# Minibinder substitutions against the trigger factor PPIase domain

The target is the FKBP-type PPIase domain of trigger factor from Oleidesulfovibrio alaskensis.

Target sequence: GEIAVLDFAAYENGEPIAGVAADNFELNLGGNQALVDFEELVKRAVPGEATEGDVTFPEDFINPEFAGKTVTMKVTVHAVKERKLP

Starting binder: SEREFFEKLAEFRKVLNSDASERELMAALKEGMRVLNEYAKLYTGRKNEYAALALFVPETKAEMREFLRKQIEVLEDLAKSEEFKKYMKENN

All structures and binding outcomes here are computed predictions rather than measurements.

## Design 1: N37L, A52I, E59H

The set N37L, A52I and E59H is predicted to underperform the starting binder, which remains the running best. Originally, binder N37 hydrogen-bonds to target N63, A52 rests on target F25, and E59 lies against target Q33. The variant cannot be placed reliably on the target. A lost hydrogen bond or crowding at position 52 could be responsible, but neither is isolated.

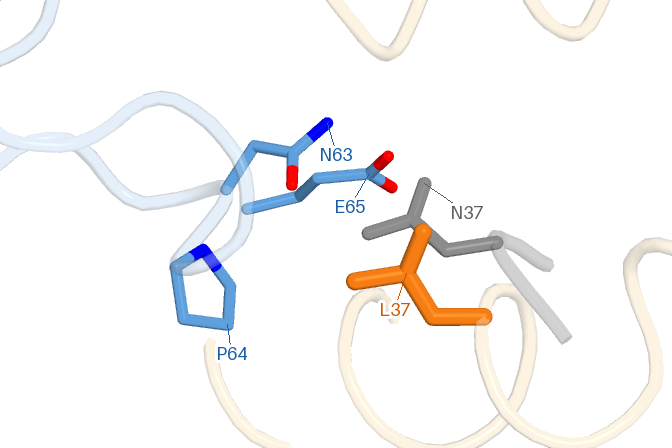
N37L beside target N63, P64 and E65, with the old side chain gray, the new one orange and target residues blue. Only one of the repeated predictions is pictured each time, with dashes for its possible hydrogen bonds; only those that persist from model to model count as bonds in the text.

## Design 2: L29G

For the L29G variant, we'd expect stronger binding than the running best's. This helix 2 position only grazes target I62, as either leucine or glycine. Elsewhere, binder V57 shifts from target F61 to L35. Removing the side chain may let the binder settle differently, though the local contacts do not explain the gain. L29G is carried forward.

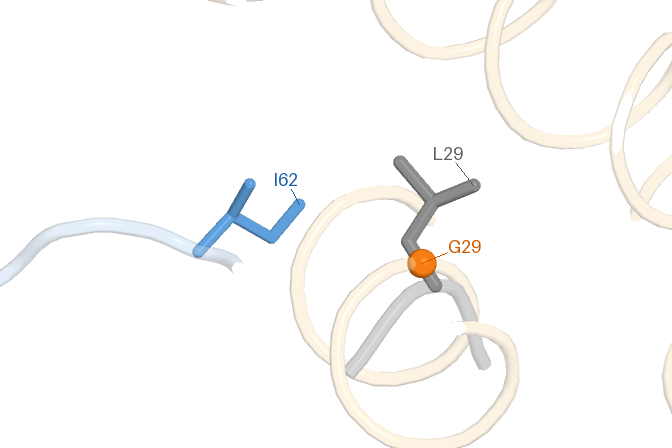
L29G and target I62.

## Design 3: L55V, F56Y

With L55V and F56Y, the binder is predicted to bind about as strongly as the running best. L55, on helix 3, nestles against target F8, F57 and M73, which the shorter valine only brushes. Loop position 56 meets target Q33 with either ring, and binder A51 picks up target V20. A smaller nonpolar side chain at 55 seems tolerable in this pairing. Neither substitution is kept.

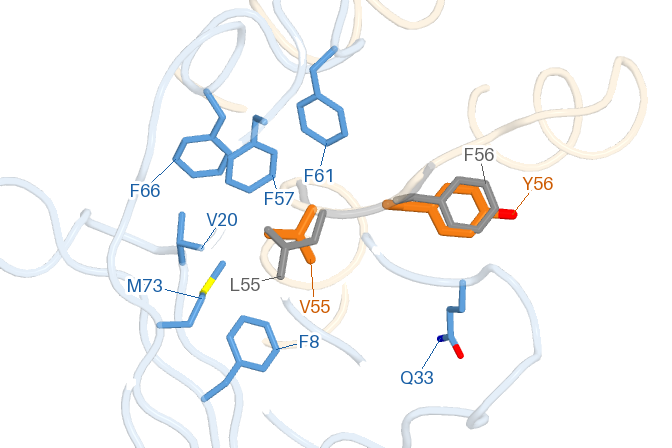
L55V and F56Y with target F8, V20, Q33, F57, F61, F66 and M73.

## Design 4: L55H, P58A

The pair L55H and P58A underperforms the running best in the prediction. Histidine keeps target F8 and F57 and trades M73 for F25, placing a polar ring among hydrophobic side chains. In the following loop, alanine loses the proline's contact with target I62. Either change could account for the decline, and both are dropped.

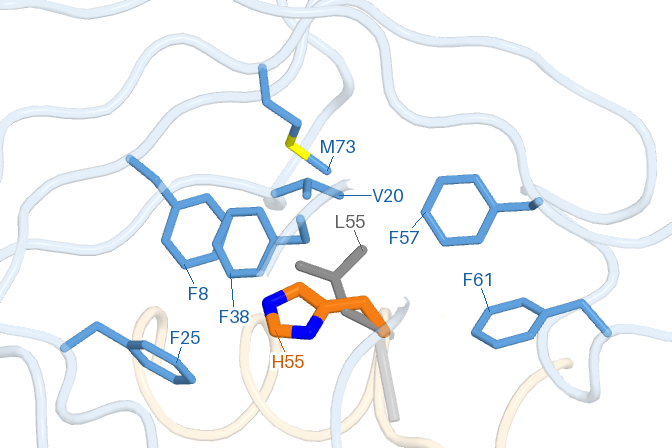
L55H among target F8, V20, F25, F38, F57, F61 and M73.

## Design 5: G29A, M64L

For G29A with M64L, we'd expect binding on par with the running best's. The new methyl group at 29 reaches target I62, and L64 on helix 4 skims the same residue, where methionine had no stable contact. Binder M33 gains target P64, and binder V57 gains a backbone hydrogen bond with target Q33. These additions bring no clear advantage, so the running best stands.

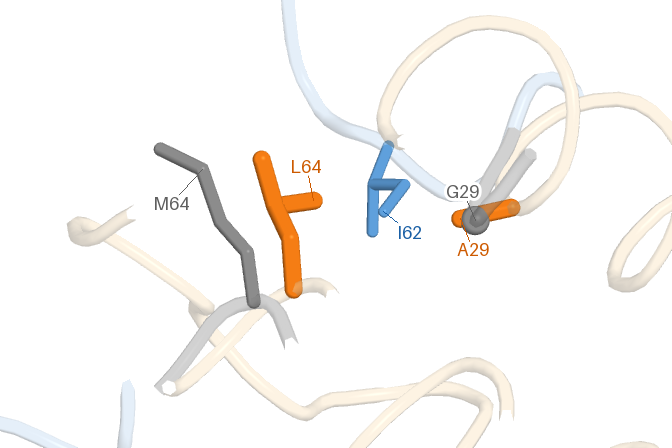
G29A and M64L around target I62.

## Design 6: N37L

With N37L alone, the binder is predicted to bind far less strongly than the running best. Leucine at this helix 2 position still lies against target E65, but it cannot replace the asparagine's hydrogen bond to target N63. Binder L55 also loses target M73. Since asparagine and leucine are similar in size, the missing amide is the likely cause. N37 stays.

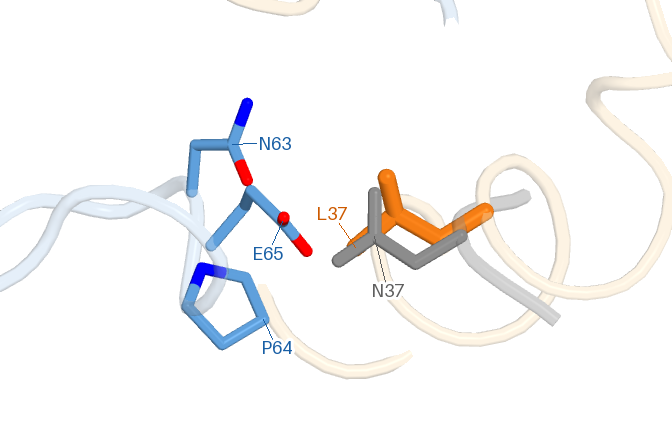
N37L with target N63, P64 and E65.

## Design 7: M33V, F56I

The pair M33V and F56I is predicted to fall far below the running best. Beforehand, M33 on helix 2 leans on target N63, and binder F56 on target Q33. The variant yields no trustworthy bound structure, so its contacts are unknown. The shorter, beta-branched replacements may fit poorly, but their effects cannot be separated. Both are dropped.

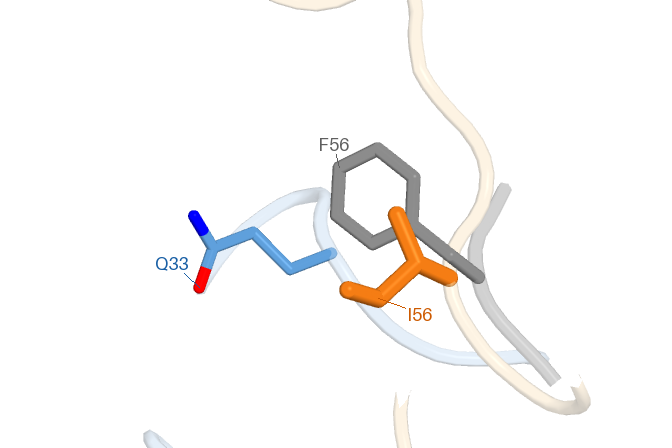
F56I and target Q33.

## Design 8: Y50T, V57A

For Y50T with V57A, expected binding is stronger than the running best's. Threonine on helix 3 keeps the tyrosine's contact with target G19, while loop position 57 moves from target A34 and L35 to F61. Binder A40 gains target A18, and binder L55 gains target V20. The smaller side chains may allow closer seating, though neither earns the credit alone. Both are carried forward.

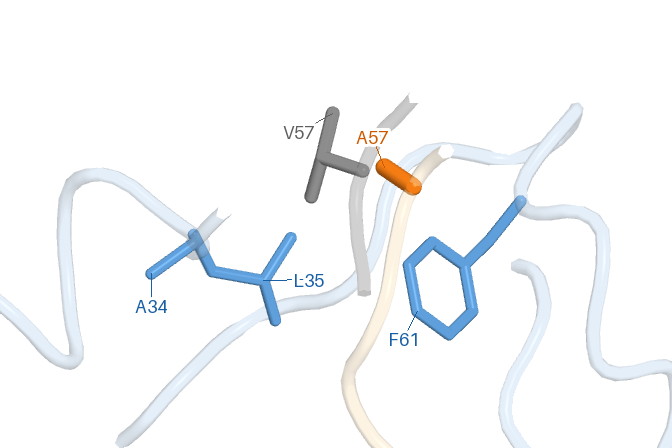
V57A with target A34, L35 and F61.

## Design 9: K41A, L55R

With K41A and L55R, the binder is predicted to bind much more weakly than the running best. Loop residue K41 only brushes target A18, whereas L55 sits among target F8, V20, F57 and M73. No reliable complex emerges for the variant. Forcing a charge into that hydrophobic pocket is the more plausible cause, although K41A may contribute. Neither is kept.

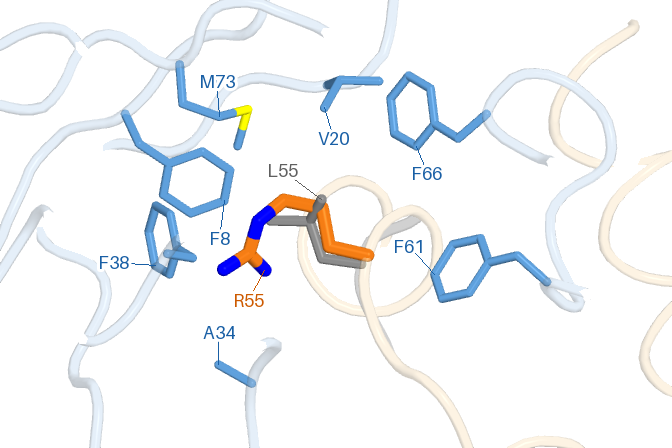
L55R among target F8, V20, A34, F38, F61, F66 and M73.

## Design 10: K30V, T50H

The pair K30V and T50H is computed to underperform the running best. Valine on helix 2 keeps the lysine's contact with target P64 and adds I62. Histidine stays against target G19 and hydrogen-bonds to its backbone. Binder A40 loses target A18, but the contacts otherwise look favorable and do little to explain the decline. Both substitutions are dropped.

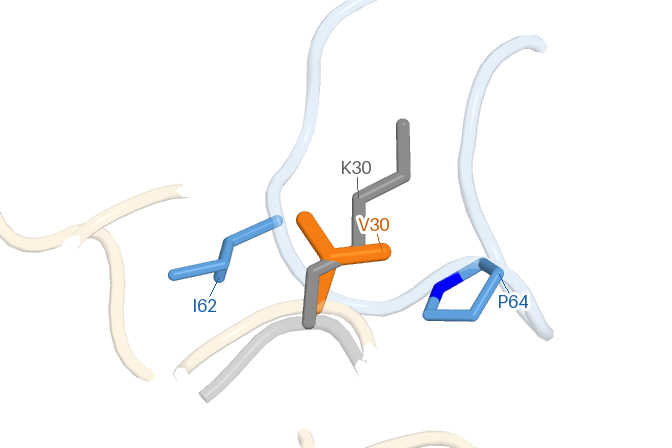
K30V beside target I62 and P64.

## Design 11: M26R, T50Y, A57V

For M26R, T50Y and A57V together, we'd expect binding comparable to the running best's. Arginine on helix 2 loosens the methionine's contact with target I62, Y50 stays on target G19, and V57 returns from target F61 to A34 and L35. The contacts gained by binder A40 and L55 in design 8 disappear. It is unclear why reversing that design costs so little alongside M26R. The running best is unchanged.

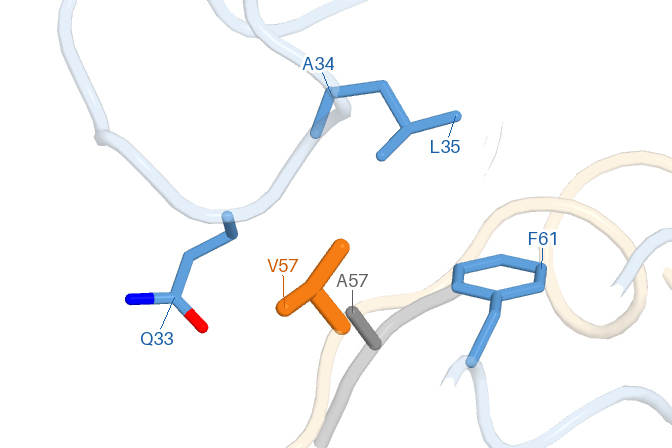
A57V with target Q33, A34, L35 and F61.

## Design 12: A40I, E63H, F67V

With A40I, E63H and F67V, the binder is predicted to bind less strongly than the running best. Loop position 40 keeps target A18. On helix 4, H63 grazes target N32, where glutamate had no lasting contact, and V67 gives up most of the phenylalanine's contact with target I62. Poorer cover of that hydrophobic residue may matter, as may binder A57 moving from target F61 to L35. None is kept.

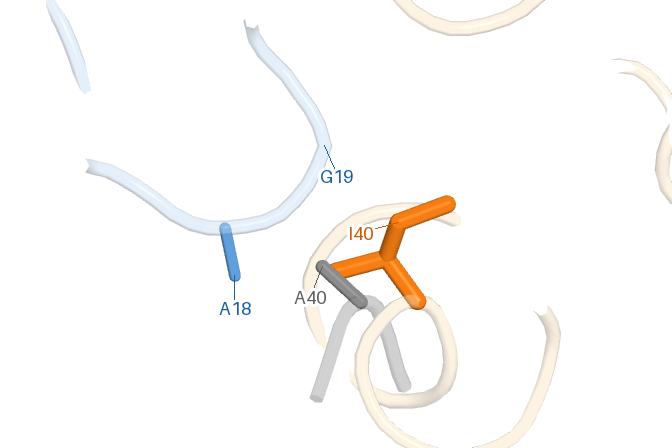
A40I beside target A18 and G19.

## Design 13: L55Q, F56L

The pair L55Q and F56L trails the running best by a wide predicted margin. Glutamine retains target F8 but loses V20, F57 and M73. Leucine at 56 exchanges the ring's packing against target Q33 for glancing contacts with Q33, F61 and I62. The result again suggests that polar groups suit the pocket poorly, though F56L may share the blame. Both are dropped.

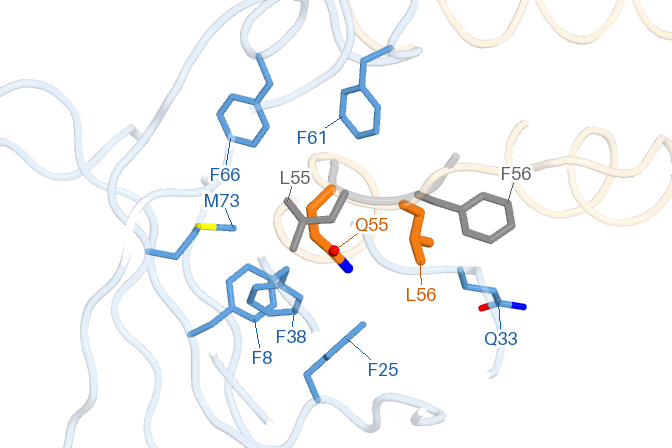
L55Q and F56L with target F8, F25, Q33, F38, F61, F66 and M73.

## Design 14: T50Y, A54H, M64L

For T50Y, A54H and M64L together, we'd expect stronger binding than the running best's. On helix 3, A54 offers a backbone hydrogen bond to target N63, whereas histidine lays its ring against target V20 and F66. Y50 keeps target G19, and L64 comes just within reach of target I62. Binder K30, K41 and A51 gain target I62, A18 and A21 respectively, while binder K47 and L55 shed some packing.

The new ring at 54 is a plausible contributor, but this comparison does not isolate it. All three substitutions are carried forward.

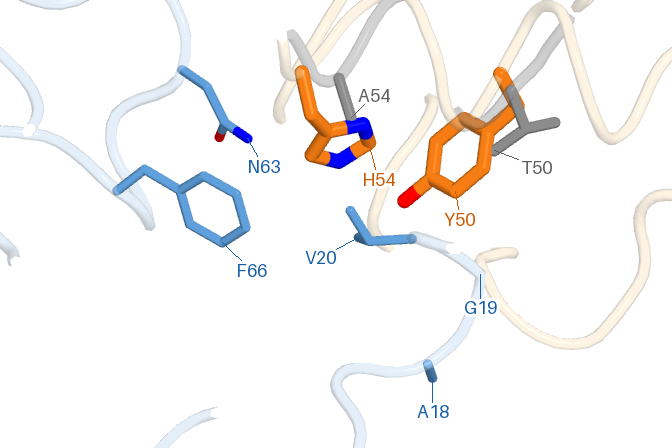
A54H and T50Y with target A18, G19, V20, N63 and F66.

## Design 15: Y50Q, E63D

With Y50Q and E63D, the binder is expected to bind less strongly than the running best. Glutamine hardly reaches target G19, where tyrosine sits closely, and binder K41 loses target A18. Binder position 63 gains only a faint contact with target Q33. Glycine leaves its backbone exposed, and a flexible glutamine may cover it less well than a ring does. Neither substitution is isolated here, and neither is kept.

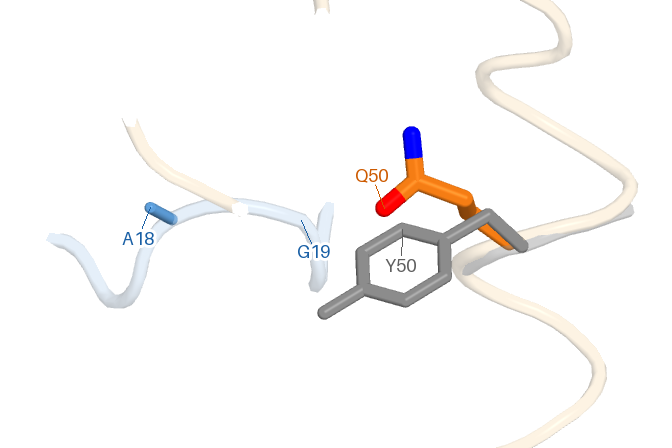
Y50Q beside target A18 and G19.

## Design 16: H54A, F56S

The pair H54A and F56S is predicted to underperform the running best. Alanine recovers the backbone hydrogen bond to target N63 but gives up V20 and F66. Serine loses the phenylalanine's hold on target Q33 and A34 and only skims F61 and I62. Removing both rings probably leaves too much surface uncovered, and the pair is dropped.

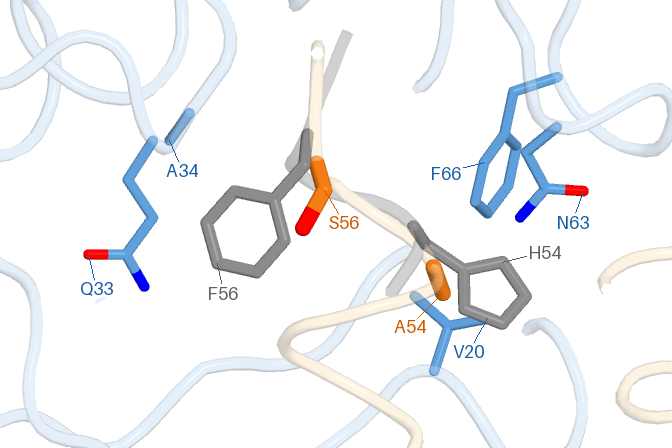
H54A and F56S with target V20, Q33, A34, N63 and F66.

## Design 17: L55H

For L55H alone, we'd expect binding far weaker than the running best's. Histidine preserves the leucine's contacts with target F8 and F38 and its backbone hydrogen bond with target L35, and even adds target M73. Binder A57 loses target F61. With so much retained, the likely penalty is chemical: imidazole nitrogens give up water to enter a largely nonpolar pocket. L55 stays.

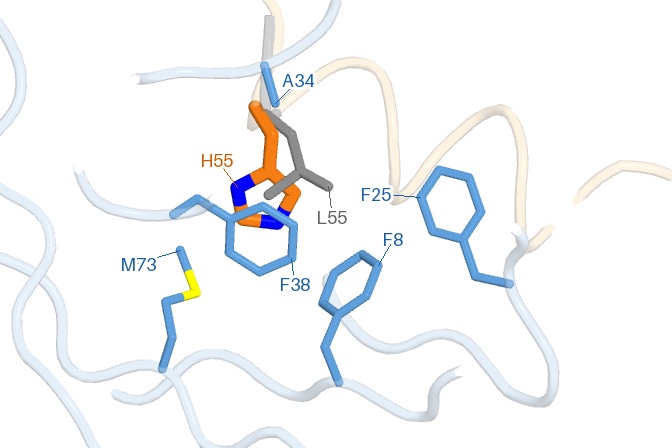
L55H among target F8, F25, A34, F38 and M73.

## Design 18: K30R

With K30R, the binder is predicted to bind about as strongly as the running best. Lysine lies across target I62 and P64. Arginine keeps I62, loses P64 and hydrogen-bonds to the backbone of target D60. The new bond may simply offset the lost packing, and K30 is retained.

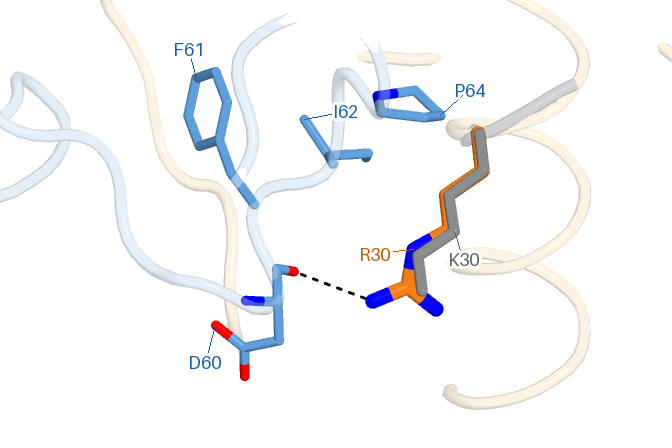
K30R with target D60, F61, I62 and P64.

## Design 19: H54V

The single substitution H54V is predicted to underperform the running best. Valine still meets target V20 and F66, but binder A51 loses target V20 and A21, and binder A40 loses target A18. A new backbone hydrogen bond between binder A57 and target Q33 apparently does not compensate. Beta-branched valine may seat helix 3 less well than histidine does. H54 stays.

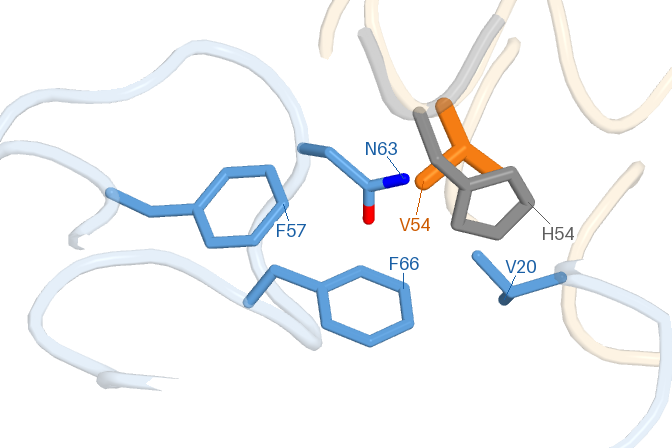
H54V with target V20, F57, N63 and F66.

## The best design and what the target favors

Design 14 is the best overall, with predicted binding far stronger than the starting binder's. It differs from the start by L29G, A54H, V57A and M64L, position 50 having returned to tyrosine, and its interface is modelled with confidence.

Final binder: SEREFFEKLAEFRKVLNSDASERELMAAGKEGMRVLNEYAKLYTGRKNEYAALHLFAPETKAELREFLRKQIEVLEDLAKSEEFKKYMKENN

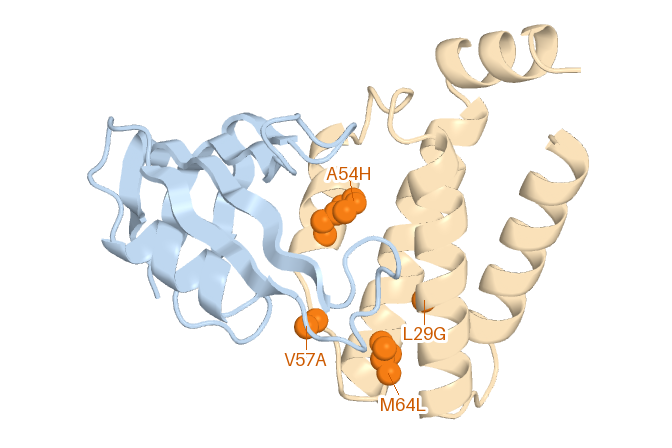
The final complex, with the target pale blue, the binder pale orange and side chains that differ from the start as orange spheres.

The predictions most clearly favor leucine at binder position 55, in the hydrophobic pocket around target F8 and F38, and asparagine at 37, hydrogen-bonded to target N63. L55H and N37L each carry a large predicted penalty alone. At 54, histidine against target V20 and F66 is preferred to valine. Glycine at 29 improves on leucine, and alanine there performs similarly when paired with M64L.

Combined substitutions give softer support for an aromatic ring at binder 56 against target Q33, tyrosine or threonine at 50 over target G19, and a small nonpolar residue at 57. They also suggest keeping binder M33 against target N63, and binder P58 and F67 around target I62. At binder 30, lysine and arginine serve about equally.

Above all, the predictions favor keeping the amide at 37 and avoiding polar or charged side chains at 55, even those that appear to fit. Valine at 55 is tolerated alongside F56Y, but every design with histidine, glutamine or arginine there is predicted to bind more weakly.